# Designing a minibinder against the YwiB barrel

An arginine lies among the largely aromatic and aliphatic strand residues at this site on YwiB, a beta-barrel protein from Jeotgalicoccus. The starting design was a 72-residue helical minibinder. Structures and outcomes alike came from computation, not from an assay.

Target sequence: MVVRQTYKLTQVVATSTENKRFEQTLDVNVKTKKGSTYYLYTEALDEHKLKCVLKVEENRVKIRRRGVINMNFTFVKDTLTDTFYESLAGRHHFFVHTNDIQLNDNVIHIDYDLYEGDEKLGNYKYTLKKEEK

Starting binder: NKKSKYEKLKELIEELKKELSGNEEKVEEIQEKAIEVFSSSQDPIFGNPKFSARVLKRFVEKIKKEKEKEKQ

The binder's loop from Gln42 to Asn48 lay across the site, with Asp43 paired to that arginine, target Arg65. Helix 1 touched the target's loops, and helix 3 lay against target His92 and Phe94. Each variant was made from, and compared with, the best design so far, called the working design. Mutations always refer to the binder.

## 1. F51H

F51H was predicted to reduce affinity. Phe51 had packed against target Tyr85, His92 and Phe94. Histidine left Tyr85, touched Leu121 and hydrogen-bonded to Glu116. This aromatic patch probably suits a nonpolar ring better, so the mutation was dropped.

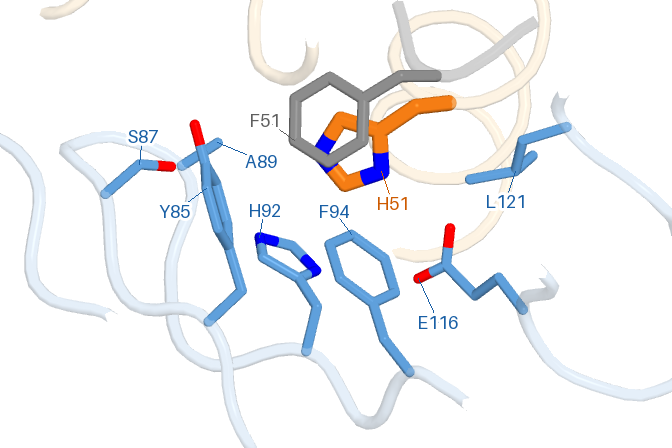
F51H near target Tyr85, His92, Phe94 and Glu116, with the old side chain gray, the new one orange and target residues blue. Here and below, any dashes link polar atoms that lie close in one sampled model; the text follows the consensus of the predictions, so the two can differ.

## 2. S4T/K62N

Carrying S4T/K62N, the binder was expected to bind much like the working design. Thr4 lost serine's hydrogen bond to target Glu47 but packed against Glu47 and His48. Position 62 had no lasting target contact either way. Neither mutation was kept.

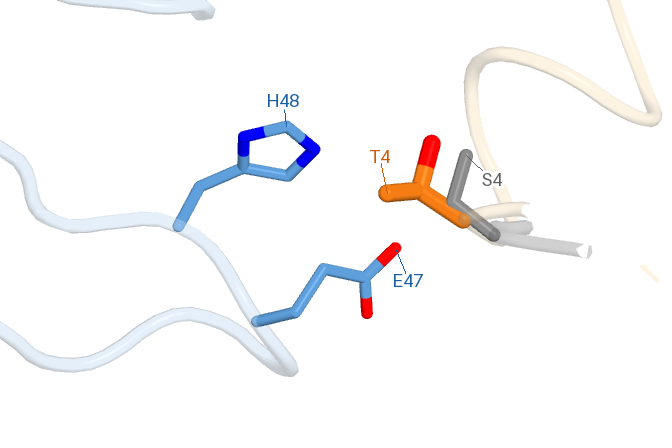
S4T beside target Glu47 and His48.

## 3. S4V/Q42L

S4V/Q42L was a predicted regression and was discarded. Val4 could not hydrogen-bond to target Glu47, and Leu42 gave up glutamine's bond to the target Asp46 backbone. Variant 2 had lost those bonds harmlessly, so they hardly explain this result. Binder Phe46 also lost its backbone bond to target Tyr85.

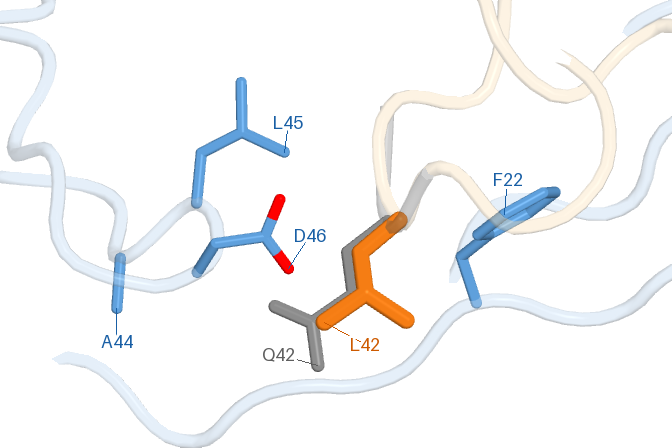
Q42L near target Phe22, Leu45 and Asp46.

## 4. L9E/D43E/F46E/K50F

With L9E/D43E/F46E/K50F in place, predicted binding was far weaker, and no reliable complex emerged. Leu9 had packed on target Leu88, Phe46 on Ser87 and Lys50 on Leu121, while Asp43 had paired with Arg65. Charging formerly hydrophobic positions may have hurt, but the mutations could not be separated.

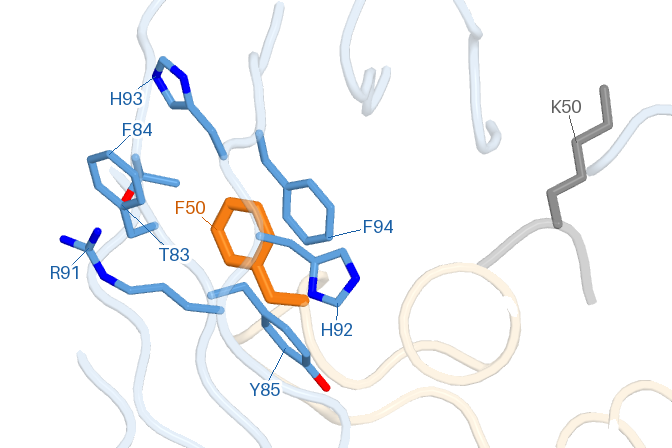
K50F, with the variant laid onto the earlier design's pose, near target Tyr85, His92 and Phe94.

## 5. K5A/S41I/D43E/K50D

Under K5A/S41I/D43E/K50D, computed affinity went down. The binder shifted, and the longer Glu43 paired with target Lys20 instead of Arg65. Ala5 lost lysine's salt bridge to target Asp46, Asp50 left Leu121, and Ile41 only grazed Leu45 and Val68. Disturbed charge pairing was a plausible cause, and the starting design stayed.

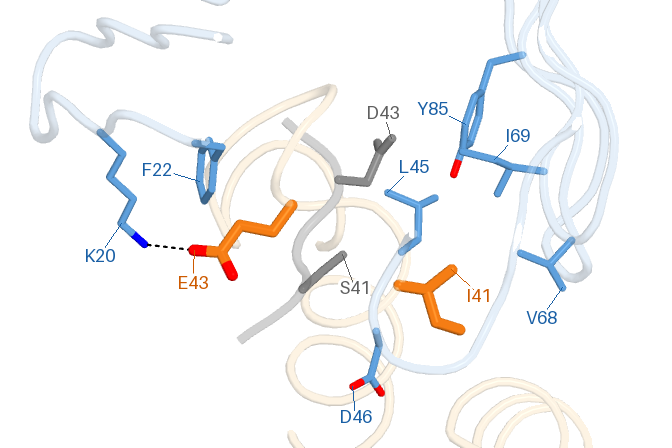
D43E and S41I near target Lys20, Phe22, Leu45 and Val68.

## 6. Y6F/L9I/I13L/I45Q

Y6F/L9I/I13L/I45Q was predicted to enhance affinity and became the working design. Ile45 had sat among target Phe73, Tyr85, Phe94, Leu114 and Tyr124. Gln45 still packed on Tyr85 and Tyr124, touched Met71, and hydrogen-bonded to Arg65 and Tyr112. An amide can satisfy polar groups within an otherwise greasy pocket.

In helix 1, Phe6 moved from target Leu88 to Leu45, His48 and Val68. Ile9 eased away from Leu88, while Leu13 newly reached Leu88 and Ala89. No single mutation could be credited.

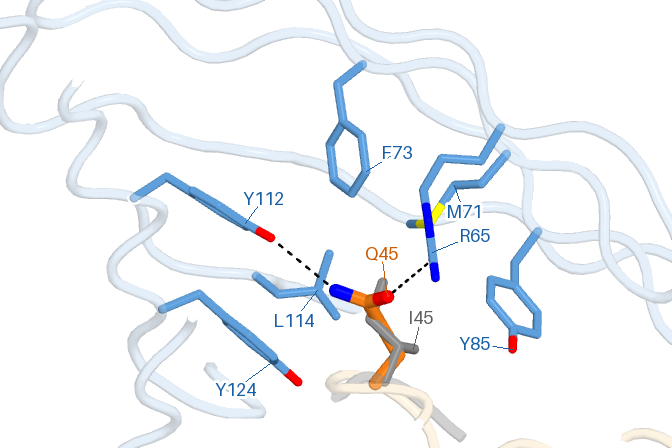
I45Q among target Arg65, Met71, Tyr85, Tyr112 and Tyr124.

## 7. F6D/P44R/Q45R/R58H

Carrying F6D/P44R/Q45R/R58H, the binder was predicted to be far weaker, with no dependable pose. The mutations removed Phe6's ring, Pro44's packing on target Gln11 and Phe22, Gln45's amide, and the arginine paired with target Glu116. An arginine at 45 might also be repelled by target Arg65.

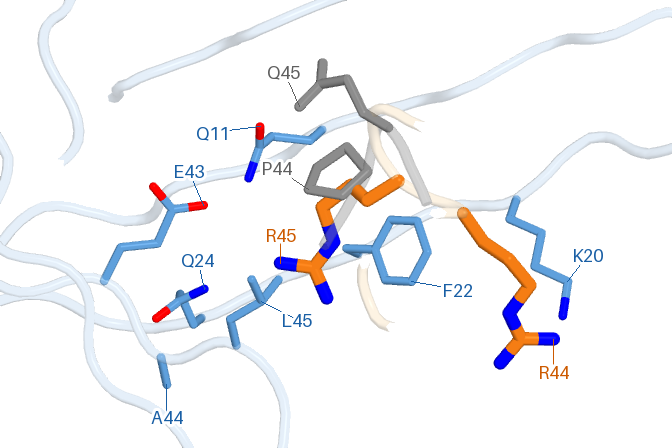
Q45R and P44R near target Gln11, Lys20, Phe22 and Glu43.

## 8. S4T/Q42P

S4T/Q42P brought no predicted change and was not kept. Thr4 preserved the hydrogen bond to target Glu47. Pro42 packed on target Leu45 and Asp46, which glutamine had only brushed, but binder Phe6 lost contact with Leu45.

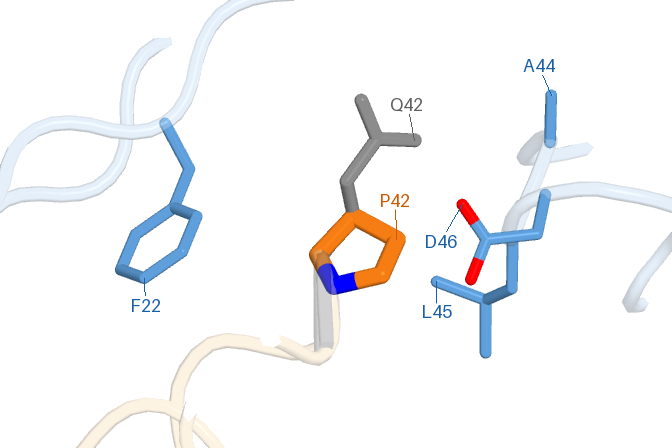
Q42P beside target Phe22, Leu45 and Asp46.

## 9. S41I/R54T

With S41I/R54T in place, modelled binding was stronger, and both mutations were carried forward. Ile41 packed on target Leu45, which serine had scarcely reached. Thr54 still touched target Glu116 but gave up arginine's salt bridges to Glu116 and Glu119, so those appeared dispensable. Added hydrophobic contact may have helped, although S41I had also been part of variant 5 and was never tested alone.

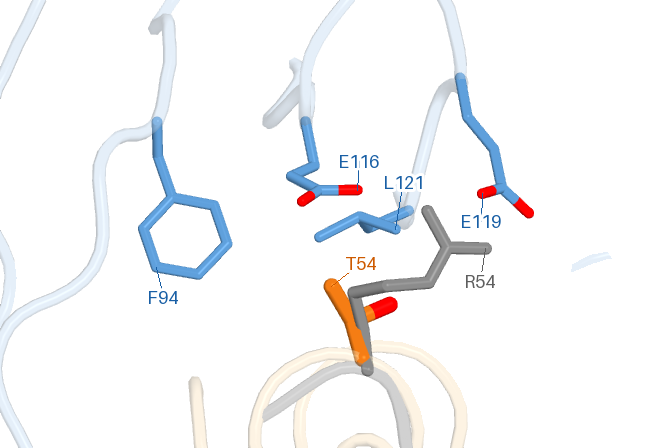
R54T near target Phe94, Glu116, Glu119 and Leu121.

## 10. Q42P

Under Q42P alone, predicted affinity held steady. Proline traded glutamine's packing on target Phe22 for Leu45 and Asp46, apparently an even exchange. Gln42 stayed.

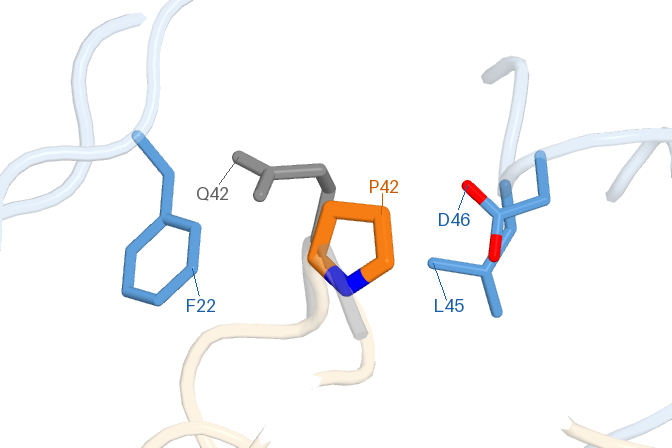
Q42P near target Phe22, Leu45 and Asp46.

## 11. S4T/F59Y

S4T/F59Y was computed to be affinity-neutral and was left out. Thr4 hydrogen-bonded to target Glu47 as serine had, and added some packing. Tyr59 rested on target Ala89 just like phenylalanine, its hydroxyl finding no target partner.

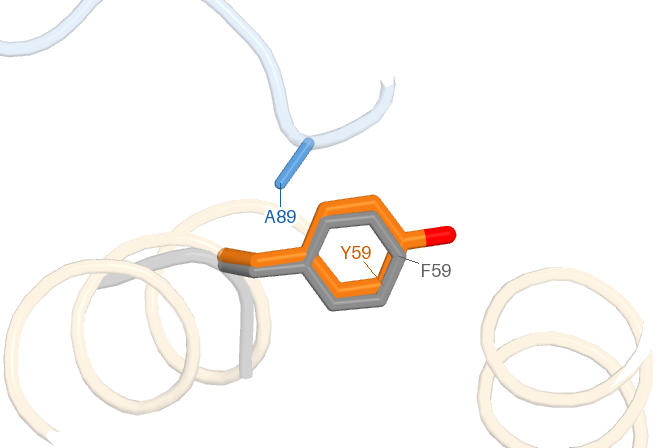
F59Y beside target Ala89.

## 12. K50V

Carrying K50V, the binder was expected to be far weaker, and it could not be placed with confidence. Lys50 had packed along target Leu121 and hydrogen-bonded to the Lys120 backbone. Valine is too short for that reach and has no side-chain donor. A long, positive side chain seemed to matter, consistent with the earlier variants containing Phe50 or Asp50.

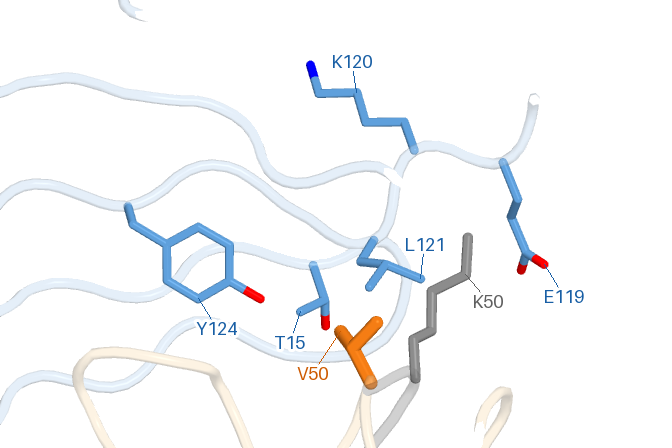
K50V near target Glu119, Lys120 and Leu121.

## 13. F51E

F51E was a large predicted regression that left no trustworthy pose. Phe51 had been packed against target Tyr85, Phe94 and Leu114, where burying a carboxylate would be costly. Together with the milder loss from histidine, this suggested a need for nonpolar bulk. Phe51 stayed.

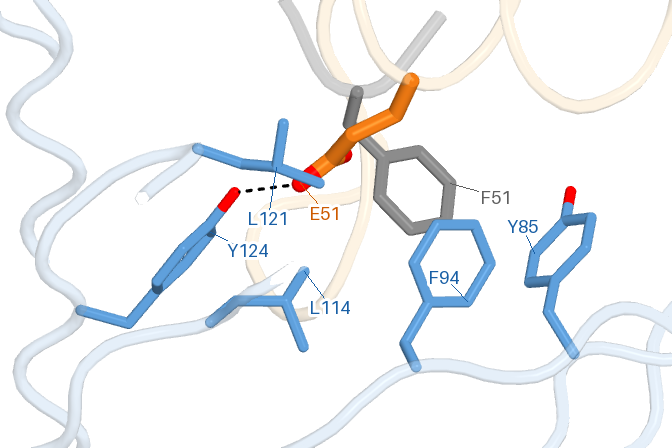
F51E among target Tyr85, Phe94 and Leu114.

## 14. V55L

With V55L in place, predicted binding was stronger, giving a new working design. Valine had touched only target His92. Leucine reached Phe94 as well, and its backbone hydrogen-bonded to His92. The longer side chain probably filled this aromatic patch better, outweighing losses such as binder Lys5's salt bridge to target Asp46 and binder Asp43's hydrogen bond to Tyr85.

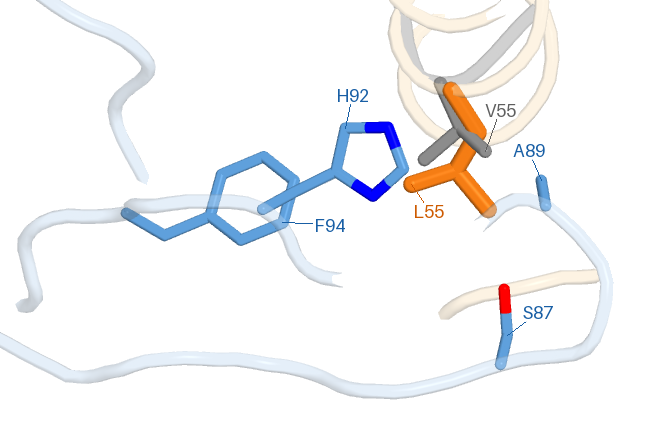
V55L beside target Ala89, His92 and Phe94.

## 15. F6I/P44S/F46Y/T54I

Under F6I/P44S/F46Y/T54I, computed affinity fell sharply, and the binding mode became uncertain. Phe6 had spanned target Leu45, Asp46, His48, Val68 and Leu88, a surface isoleucine might struggle to cover. Pro44 had packed on target Gln11 and Tyr124, Phe46 on Ile69 and Thr54 on Glu116. Serine may also have loosened the loop, but the cause remained unresolved.

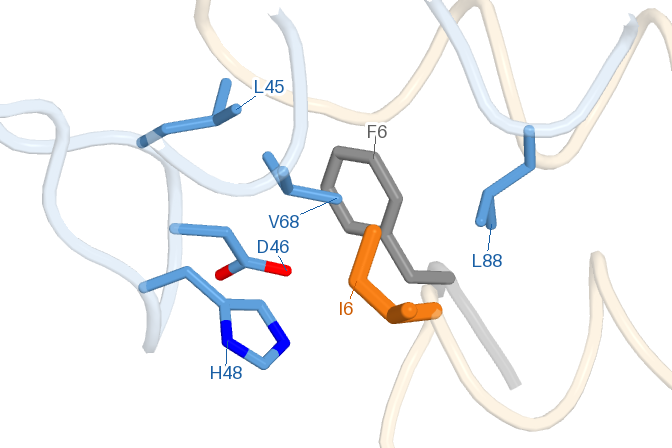
F6I among target Leu45, His48, Val68 and Leu88.

## 16. F6M/K10T/Q45E/L55Q

F6M/K10T/Q45E/L55Q was predicted to reduce affinity greatly, with no credible complex. Met6 removed the ring, and Gln55 made the contact with target His92 and Phe94 polar. Glu45 might have paired with target Arg65, but it would also bring a negative charge near target Glu43. Lys10 had only skimmed target Leu88. Any of these could have contributed.

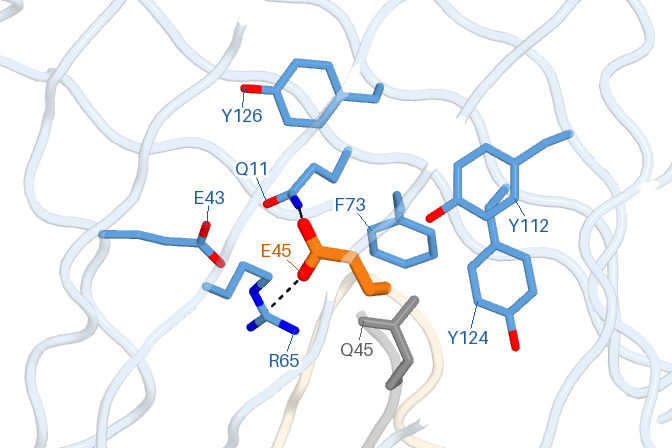
Q45E near target Glu43, Arg65, Tyr112 and Tyr124.

## 17. E19Q

Carrying E19Q, the binder was predicted to be no different from the working design. Neither side chain made a persistent target contact from this helix 1 position, and Glu19 stayed.

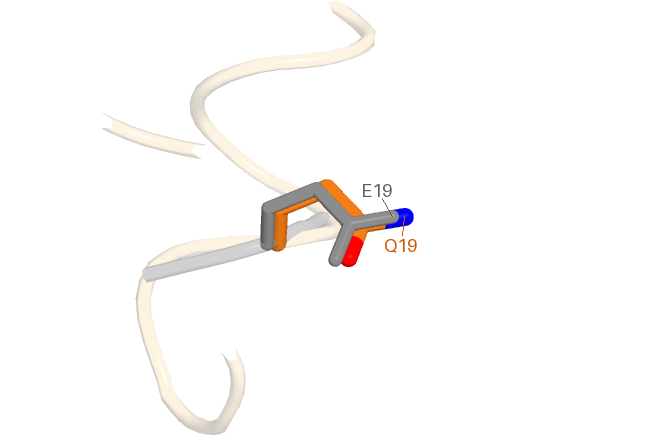
E19Q, with no target residue close enough to be drawn.

## What the target wants from a binder

The best design was variant 14, carrying Y6F/L9I/I13L/S41I/I45Q/R54T/V55L. It had a confidently modelled interface and was predicted to bind far better than the start.

Final binder: NKKSKFEKIKELLEELKKELSGNEEKVEEIQEKAIEVFSSIQDPQFGNPKFSATLLKRFVEKIKKEKEKEKQ

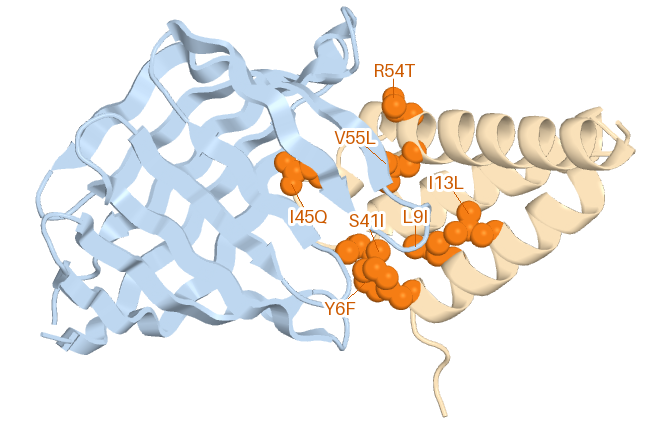
The final complex, with the target pale blue, the binder pale orange and side chains that differ from the start as orange spheres.

The clearest evidence came from single mutations in helix 3. The predictions favor phenylalanine at binder position 51 and leucine at 55, covering the target's Tyr85, His92, Phe94 and Leu114 patch. They also favor lysine at 50, which reached target Glu119 and the Lys120 backbone.

With less certainty, since these positions changed only in groups, they favor Asp43 paired with target Arg65, Pro44 against Gln11 and Tyr124, and a neutral Gln45 hydrogen-bonding to Arg65 and Tyr112. The same caution applies to hydrophobic binder residues Phe6, Ile9, Leu13 and Ile41 against target Leu45, Val68 and Leu88, and to binder Arg58 pairing with Glu116.

The binder tolerated Thr4, Gln19, Pro42, Tyr59 and Asn62 without predicted gain. The predictions argue against polar or charged side chains at 51, a short hydrophobic one at 50, and adding several charges to the central loop at once.